# A nanobody interface on archaeal signal peptidase I

An isoleucine in a loop of archaeal signal peptidase I is the most distinctive residue of this site, and the starting nanobody rests its CDR2 against it. Beside the loop, CDR3 lies across target strands, while framework residues meet the target's C-terminus.

Target sequence: MEVLKGNFNEGNEKHRGWIIGHFIDEKSPFHSKDFEIKWGRYKKGDSKISIGKNLKSETLTIMIHGRLKIIFPEYKKTFILDKEGDYLFFPKNISHSWVAEEDCMIIGIRWPSIPNDQKIV

Starting nanobody: QVQLVESGGGLVRPGGSLRLSCAASGSIRRMNLLGWYRQAPGKQRELVARIIRGGETIYADSVKGRFTISRDNAKNAVYLQMNSLKPEDTAVYYCNAIRLMGPYKQYWGQGTQVTVSS

Co-folded model of the target and the binder:
Amino acid sequence: MEVLKGNFNEGNEKHRGWIIGHFIDEKSPFHSKDFEIKWGRYKKGDSKISIGKNLKSETLTIMIHGRLKIIFPEYKKTFILDKEGDYLFFPKNISHSWVAEEDCMIIGIRWPSIPNDQKIV
Amino acid sequence: QVQLVESGGGLVRPGGSLRLSCAASGSIRRMNLLGWYRQAPGKQRELVARIIRGGETIYADSVKGRFTISRDNAKNAVYLQMNSLKPEDTAVYYCNAIRLMGPYKQYWGQGTQVTVSS
């Protein structure tokens, strides 16, 4: 097995920024059923396409730079990530959405990586 | 406050078409998510179609290829073109708008009845 070097800013549009997970070719070292990772670069105003929930997976969002708002409508709570290292963890089965209030870069992690785990609310 | 008013509902035979309109009292340009939901008697309200600020759309599987959502920012309106209507499309249709930027706000219209029947 060889060491791989690359740049996730190249060629990751196929999965909307998701770079590791069950949806990657099983022969790839980036295939995993244990977790999935997103390389999330957003422009101001970009948002999740709807309000949704993950049925079984948990989520961790990590701020690299910029400003991201994460919204939990059922609990009437919002959270801002706007400093390097800010994070937000949320459990399965919780309705949420997000919007980039400024251009931003985040890393998203969900576990486990399960096909058809997302429900639009 | 934004008010949403639907129109264009009615009675139509199977295979027919209707175009729903949703007029907003305020600017829809600031809304991140615009959409149409429907609720049939005895069922929960369900998403029919959504269009986001950047123009991307999603549709319920049951309406893909038959329904088209669109928006007109200048007229503050959202539209749902419904073709090849089926009896199972019978429901009250609601316009929905969600602002994510700034304060979170969600707005609903009063609904318009669509009935597909012989």

All structures and outcomes here are computed rather than measured. Numbering is sequential along each chain and follows no antibody scheme. Every change is made in the binder, and each mutant is built on and compared with the reference, the best design up to that point.

## 1. Gly54→Ser

Binder Gly54, in CDR2, has no lasting contact with the target. Grafting serine onto the starting design improves its predicted grip, and this mutant becomes the reference. Ser54 makes no lasting contact either, so the contacts do not explain the gain.

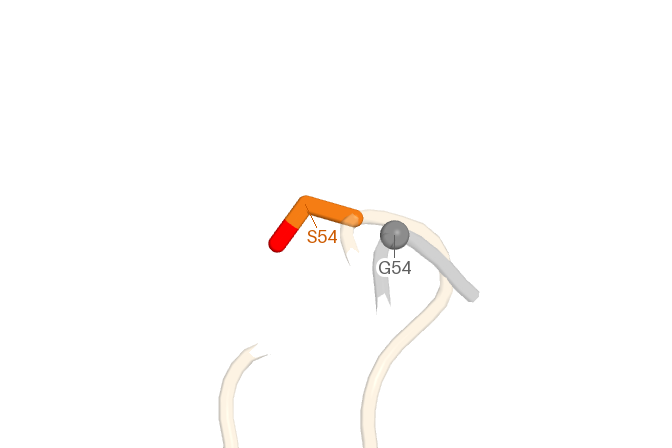
Gly54→Ser, with no target residue near enough to draw; close-ups show the old side chain in gray, the new one in orange and target residues in blue. In every panel, a dashed line is a polar contact in that particular model; the text follows the consensus of the predictions, so the two can differ.

## 2. Ile52→Leu

Binder Ile52, in CDR2, rests against target Ile49, the loop isoleucine. The model treats leucine as affinity-reducing, and the reference stands. Leu52 still meets target Ile49, but binder Glu56 no longer does. Moving the side chain's branch point may disturb how neighbors fit around that isoleucine.

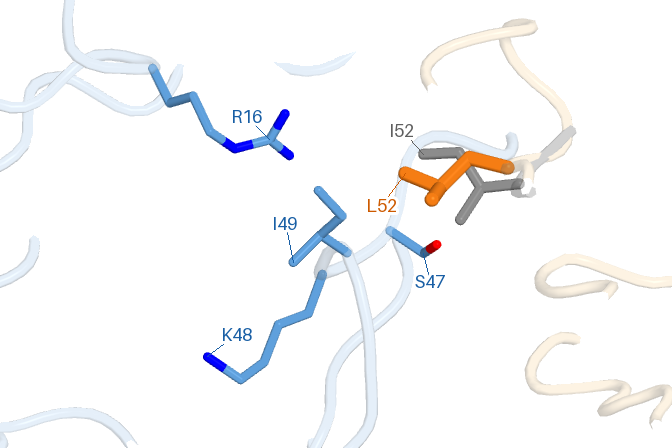
Ile52→Leu beside target Arg16, Ser47, Lys48 and Ile49.

## 3. Glu56→Gln + Met101→Thr

Binder Glu56, in CDR2, forms a salt bridge with target Arg16 and touches Ile49. Binder Met101, in CDR3, lies against target Lys44 and Val99. Predicted affinity worsens, and both changes are dropped.

Gln56 keeps the contact with target Ile49 but cannot form the salt bridge, while the short Thr101 only grazes target Lys69 and Val99. Losing methionine's long nonpolar reach is a plausible cost, although this pair cannot separate the two effects.

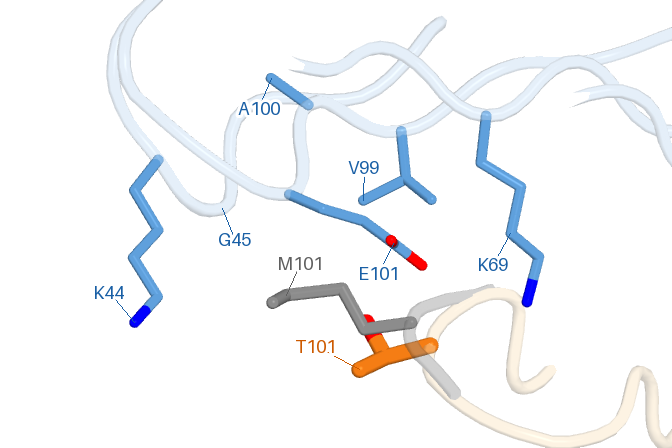
Met101→Thr near target Lys44, Lys69, Val99 and Glu101.

## 4. Arg50→Tyr + Ile52→Asn

In CDR2, binder Arg50 touches and hydrogen-bonds to target Ser50, and binder Ile52 contacts target Ile49. The mutant is predicted to bind better and becomes the reference.

Tyr50 lies against target Ser50 without the hydrogen bond. Asn52 still touches target Ile49 and now hydrogen-bonds to the backbone of Ser47, while the backbone of binder Thr57 bonds to target Arg16. An aromatic face and a small amide may suit a loop that offers both nonpolar surface and accessible backbone, but neither change can be credited alone.

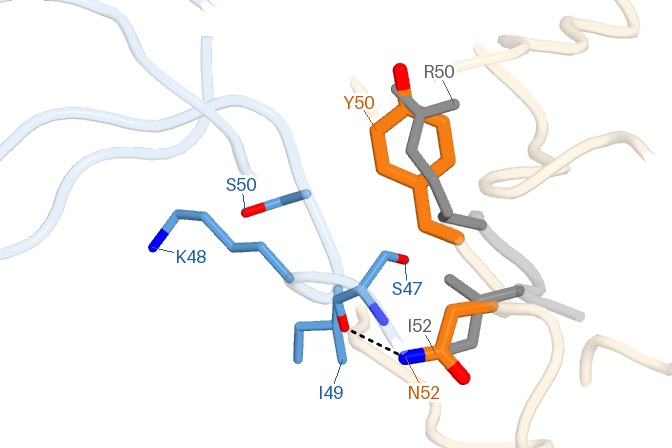
Arg50→Tyr + Ile52→Asn against target Ser47, Lys48, Ile49 and Ser50.

## 5. Leu33→Ile + Glu56→Leu

Binder Leu33, in CDR1, covers target Ile49 and Ser50, while binder Glu56 pairs with target Arg16 and touches Ile49. These changes leave the modelled grip about the same and are not kept.

Ile33 preserves leucine's contacts, Leu56 leans on target Arg16, and binder Tyr50 gains contact with target Ile49. The salt bridge therefore seems dispensable, or replaceable by nonpolar contact.

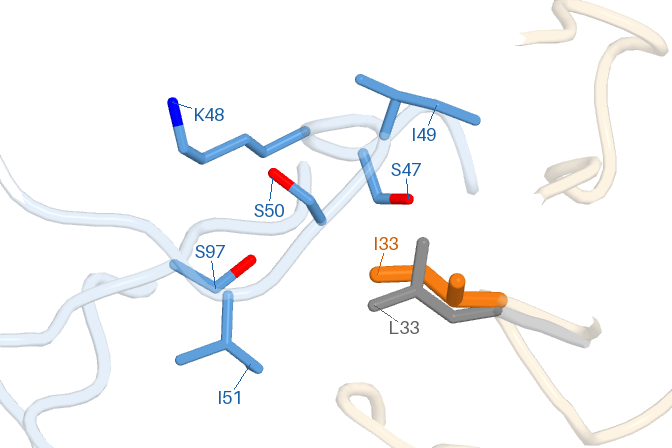
Leu33→Ile facing target Ile49, Ser50 and Ile51.

## 6. Arg53→Lys + Leu100→Phe

Binder Arg53, in CDR2, only brushes target Gly45. Binder Leu100, in CDR3, sits on target Ile71, Ser97 and Val99, with its backbone hydrogen-bonded to Lys69. The pair sharply reduces computed affinity and is discarded.

Lys53 has no stable contact. Phe100 keeps leucine's partners and also reaches target Ser47, and binder Met101 picks up target Glu101. However, binder Asn52 and Thr57 lose their hydrogen bonds to target Ser47 and Arg16. The rigid ring may crowd the loop, though the lysine could also contribute.

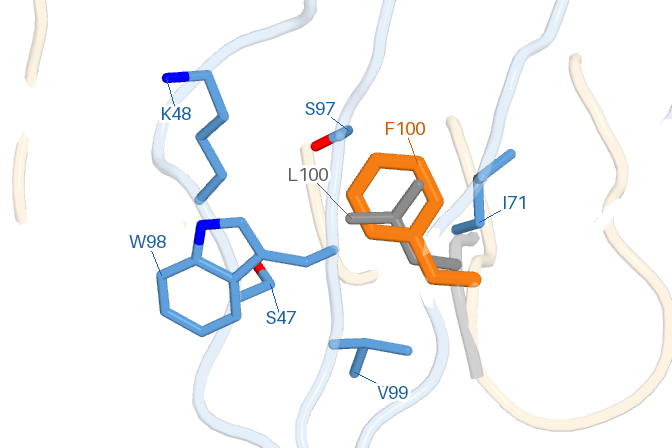
Leu100→Phe among target Ser47, Ile71, Ser97 and Val99.

## 7. Met101→Trp + Tyr104→Gly

In CDR3, binder Met101 contacts target Lys44 and Val99, and binder Tyr104 covers target Ile51, Ile71 and Pro73. Predicted affinity falls steeply, so the reference stands.

The model cannot place this mutant with confidence, which leaves its contacts unknown. Glycine removes a ring from a hydrophobic patch and tryptophan adds bulk where a flexible chain lay, so either could be responsible.

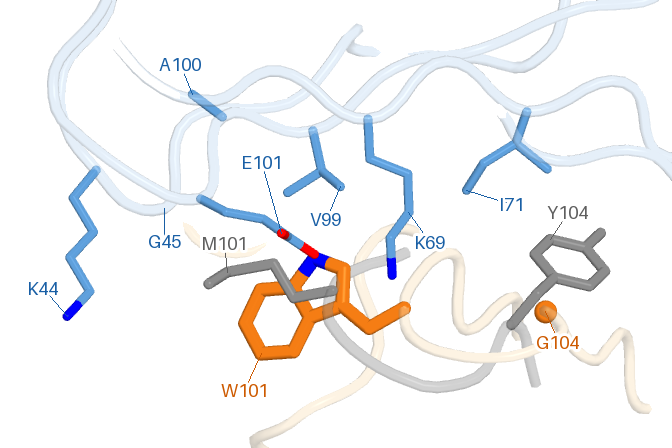
Met101→Trp + Tyr104→Gly with target Lys44, Lys69, Ile71, Val99 and Glu101.

## 8. Ile58→Leu + Leu100→Met

Binder Ile58, in CDR2, spans target Ile49 and Ile120. Binder Leu100 lies on target Ile71, Ser97 and Val99 and bonds through its backbone to Lys69. The interface is expected to bind better, and both changes enter the reference.

Leu58 spans the same isoleucines, and Met100 keeps its predecessor's partners except target Ser97. The hydrogen bonds from binder Asn52 and Thr57 disappear here too, so their loss is unlikely to explain mutant 6 by itself. A closer nonpolar fit is possible, but the contacts show no clear source for the gain.

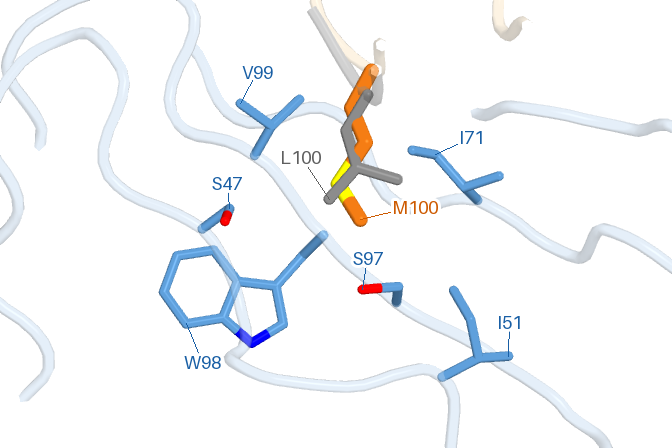
Leu100→Met beside target Ile71, Ser97 and Val99.

## 9. Glu56→Gln + Gln106→Thr

Binder Glu56 forms its salt bridge with target Arg16 and touches Ile49, whereas binder Gln106, in CDR3, has no regular partner. Adding these changes leaves the predicted grip essentially unchanged, and neither is kept.

Gln56 only skims target Arg16, Ser47 and Ile49, Thr106 makes no lasting contact, and binder Asn52 regains its bond to target Ser47. Because glutamine is tolerated here, Met101→Thr is the likelier cause of the loss in mutant 3.

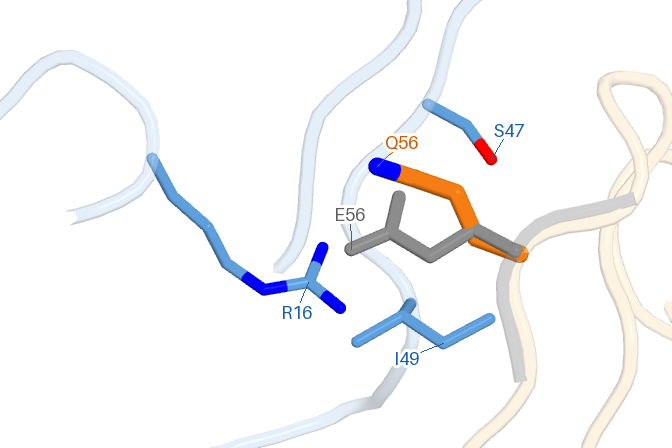
Glu56→Gln near target Arg16, Ser47 and Ile49.

## 10. Leu33→Trp + Tyr50→Gly

Binder Leu33 and Tyr50 both lie against target Ile49 and Ser50. The combination is strongly affinity-reducing in the model and is set aside.

Trp33 holds leucine's contacts, but Gly50 no longer engages the target. Binder Asn32 and Met100 gain contact with target Ser47 and Ser97, respectively. A larger residue at 33 apparently cannot replace the tyrosine, and it may carry a cost of its own.

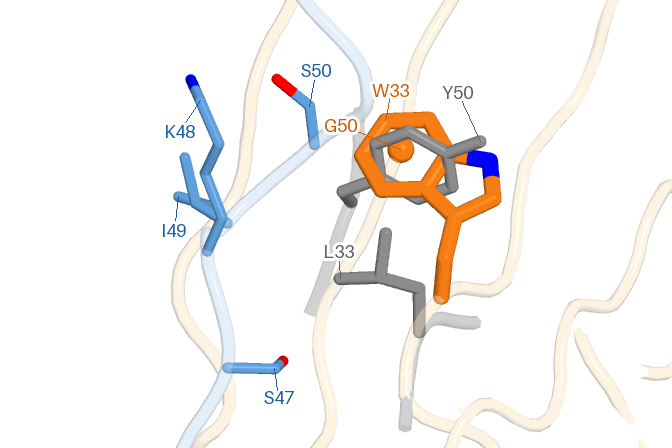
Leu33→Trp + Tyr50→Gly beside target Ser47, Lys48, Ile49 and Ser50.

## 11. Ile51→Thr + Gly55→Asp

In CDR2, binder Ile51 has only a glancing contact with target Ile49, and Gly55 has no steady partner. Computed affinity improves, and this mutant becomes the reference.

Thr51 and Asp55 engage the target no more than their predecessors. Nearby, however, hydrogen bonds form from the backbone of binder Asn32 to target Ser47, from binder Asn52 to that serine's backbone, and from binder Ser54 to target Asp46. The changes probably act indirectly, settling CDR2 against the polar part of the loop.

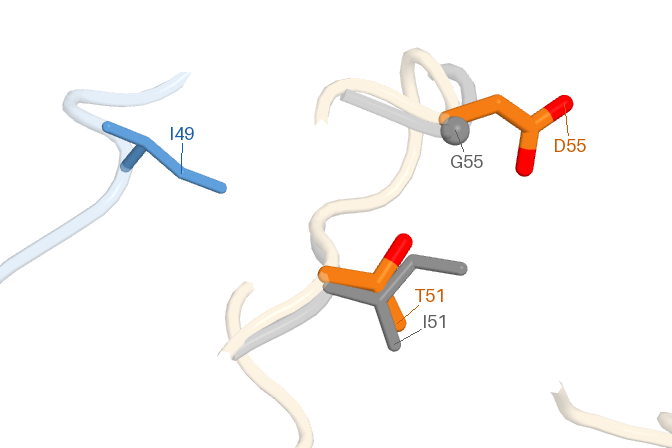
Ile51→Thr + Gly55→Asp with target Ile49.

## 12. Leu58→Val + Gly102→Arg

Binder Leu58 bridges target Ile49 and Ile120, and the backbone of binder Gly102, in CDR3, hydrogen-bonds to target Lys69. The mutant is predicted to bind far worse and is not carried forward.

Val58 still reaches both isoleucines. Arg102 forms a salt bridge with target Glu101, but it loses the backbone bond and sits near the like charge of target Arg67. Binder Asn32 loses its bond to target Ser47, and binder Tyr50 leaves target Ile49. Charge repulsion and the shorter valine may both contribute.

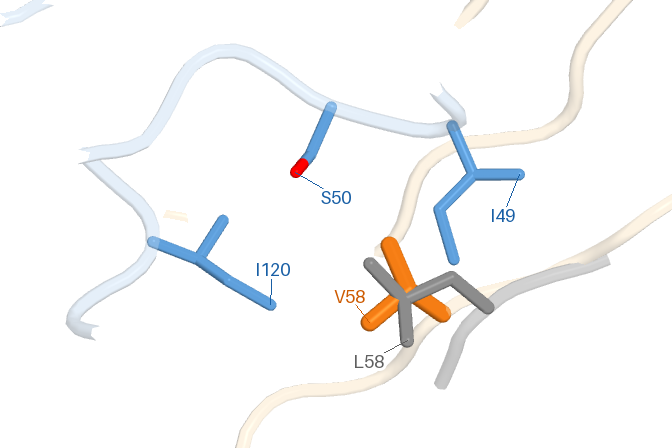
Leu58→Val beside target Ile49, Ser50 and Ile120.

## 13. Leu58→Ser

Binder Leu58, which lies between target Ile49 and Ile120, is here changed alone. Serine loosens the modelled grip, so leucine stays.

Ser58 touches both isoleucines and hydrogen-bonds to the backbone of target Ile49. Binder Leu47, Met101 and Gly102 gain contacts with target Val121, Gly45 and Glu101, respectively, while binder Tyr50 loses target Ile49 and binder Ser54 loses target Asp46. A new hydrogen bond seems poor compensation for nonpolar bulk between two hydrophobic side chains.

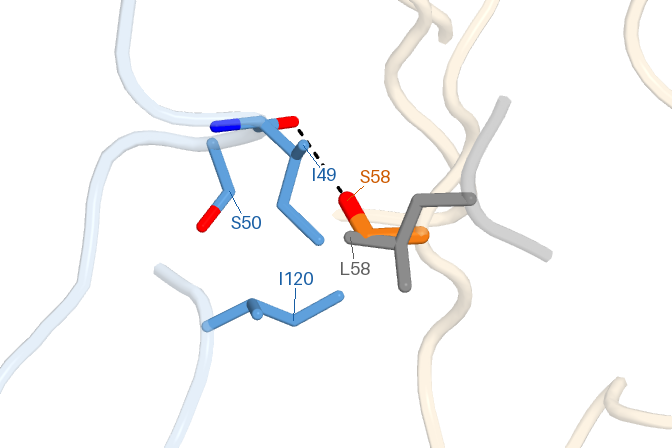
Leu58→Ser with target Ile49, Ser50 and Ile120.

## 14. Tyr50→Leu + Gly102→Asn

Binder Tyr50 covers target Ile49 and Ser50, and binder Gly102 bonds through its backbone to target Lys69. The model finds the pair affinity-reducing, and the reference is retained.

Leu50 keeps tyrosine's partners, and Asn102 bonds to target Lys69 through its side chain instead. Binder Tyr37, in the framework, loses its hydrogen bond to the backbone of target Val121. Losing either the broad ring or glycine's backbone freedom might shift the binder.

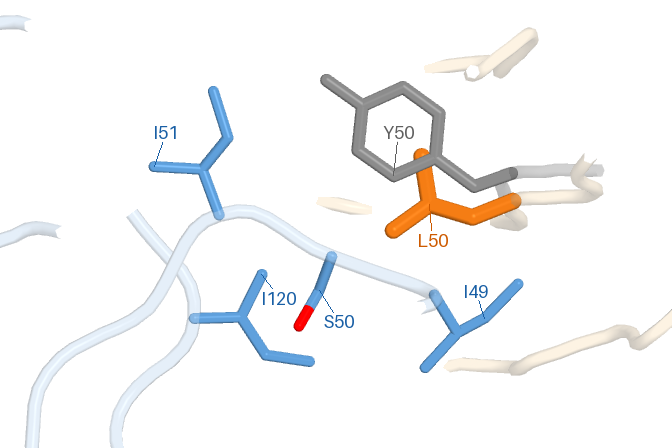
Tyr50→Leu near target Ile49, Ser50, Ile51 and Ile120.

## 15. Leu33→Val + Leu58→Thr

Binder Leu33 contacts target Ile49 and Ser50, and binder Leu58 contacts target Ile49 and Ile120. Expected affinity drops sharply, and neither change is kept.

Val33 only grazes target Ser47, Lys48 and Ile49. Thr58 retains both isoleucines, but binder Tyr50 shifts from target Ile49 to Ile120. Shortening both side chains probably leaves the loop poorly enclosed. Since isoleucine was tolerated at 33, size seems to matter more there than branching.

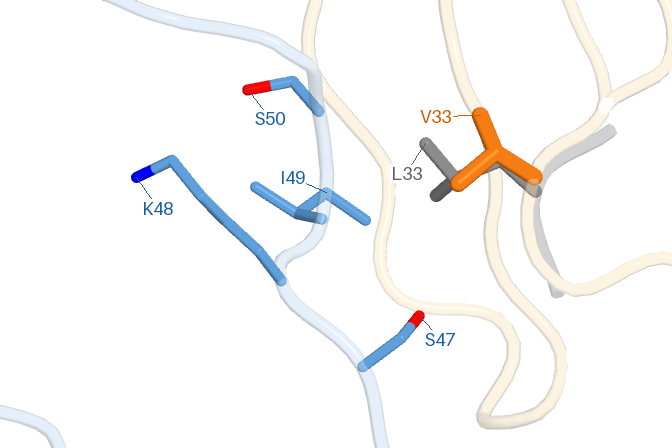
Leu33→Val facing target Ser47, Lys48, Ile49 and Ser50.

## 16. Tyr50→Arg + Leu58→Tyr

Binder Tyr50 and Leu58 share target Ile49, with the tyrosine also on target Ser50 and the leucine on target Ile120. The interface binds worse in the prediction, and the reference stands.

Arg50, the starting residue, touches only target Ile49, and Tyr58 only target Ile120. Binder Leu33 moves from target Ser50 to Ile51, and framework Tyr37 and Leu47 lose target Val121 and Ile120, respectively. A ring at 58 may be too bulky and push the framework away, though the arginine's share is unresolved.

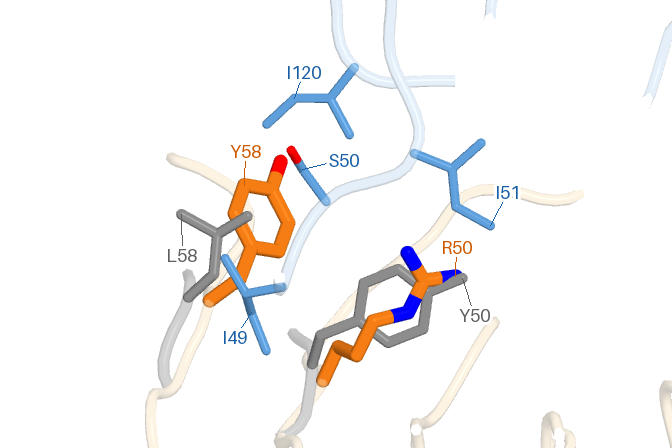
Tyr50→Arg + Leu58→Tyr with target Ile49, Ser50, Ile51 and Ile120.

## 17. Asn52→Gly + Leu58→Ile

Binder Asn52 touches target Ile49 and bonds to the backbone of Ser47, while binder Leu58 spans target Ile49 and Ile120. These changes weaken the computed grip and are not adopted.

Gly52 has no lasting contact, and Ile58 reaches only target Ile49. Binder Asn32 and Ser54 also lose their bonds to target Ser47 and Asp46. The asparagine may support this polar network, although the lost contact with target Ile120 could matter too.

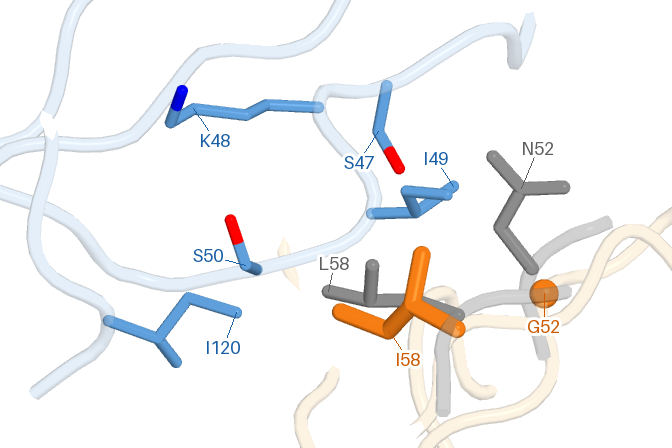
Asn52→Gly + Leu58→Ile beside target Ser47, Ile49, Ser50 and Ile120.

## The best design and what the target favors

Mutant 11 is the best overall, carrying Arg50→Tyr + Ile51→Thr + Ile52→Asn + Gly54→Ser + Gly55→Asp + Ile58→Leu + Leu100→Met. It is predicted to bind far better than the starting nanobody, with a confidently modelled interface.

Final nanobody: QVQLVESGGGLVRPGGSLRLSCAASGSIRRMNLLGWYRQAPGKQRELVAYTNRSDETLYADSVKGRFTISRDNAKNAVYLQMNSLKPEDTAVYYCNAIRMMGPYKQYWGQGTQVTVSS

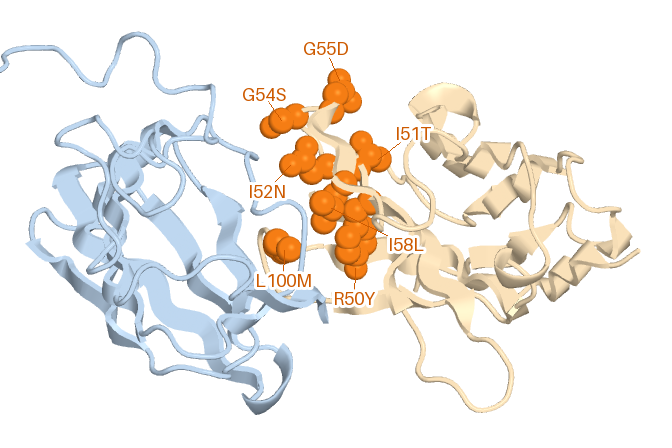
The whole final complex, with the target in pale blue, the binder in pale orange and side chains that differ from the start as orange spheres.

The predictions favor enclosing target Ile49 with a leucine-sized residue at binder position 33, tyrosine at 50 and leucine at 58, which also reaches target Ile120. Along target Asp46 and Ser47, they favor small polar hydrogen-bonding residues, Asn52 and Ser54, apparently helped by Thr51 and Asp55 together. The charge at binder position 56 seems optional.

In CDR3, the favored arrangement has flexible, nonpolar methionines at 100 and 101 over target Val99, glycine at 102 bonding to target Lys69, and tyrosine at 104 on target Ile71 and Pro73. Framework Tyr37 and Leu47 hold the target's C-terminus, although neither was varied.

The predictions most directly disfavor serine at binder position 58 and leucine at 52, each tested alone. Paired changes also argue against shrinking 33, 50, 52, 58, 101 or 104, placing aromatic rings at 33, 58, 100 or 101, and adding a side chain at 102, especially a positive one near target Arg67.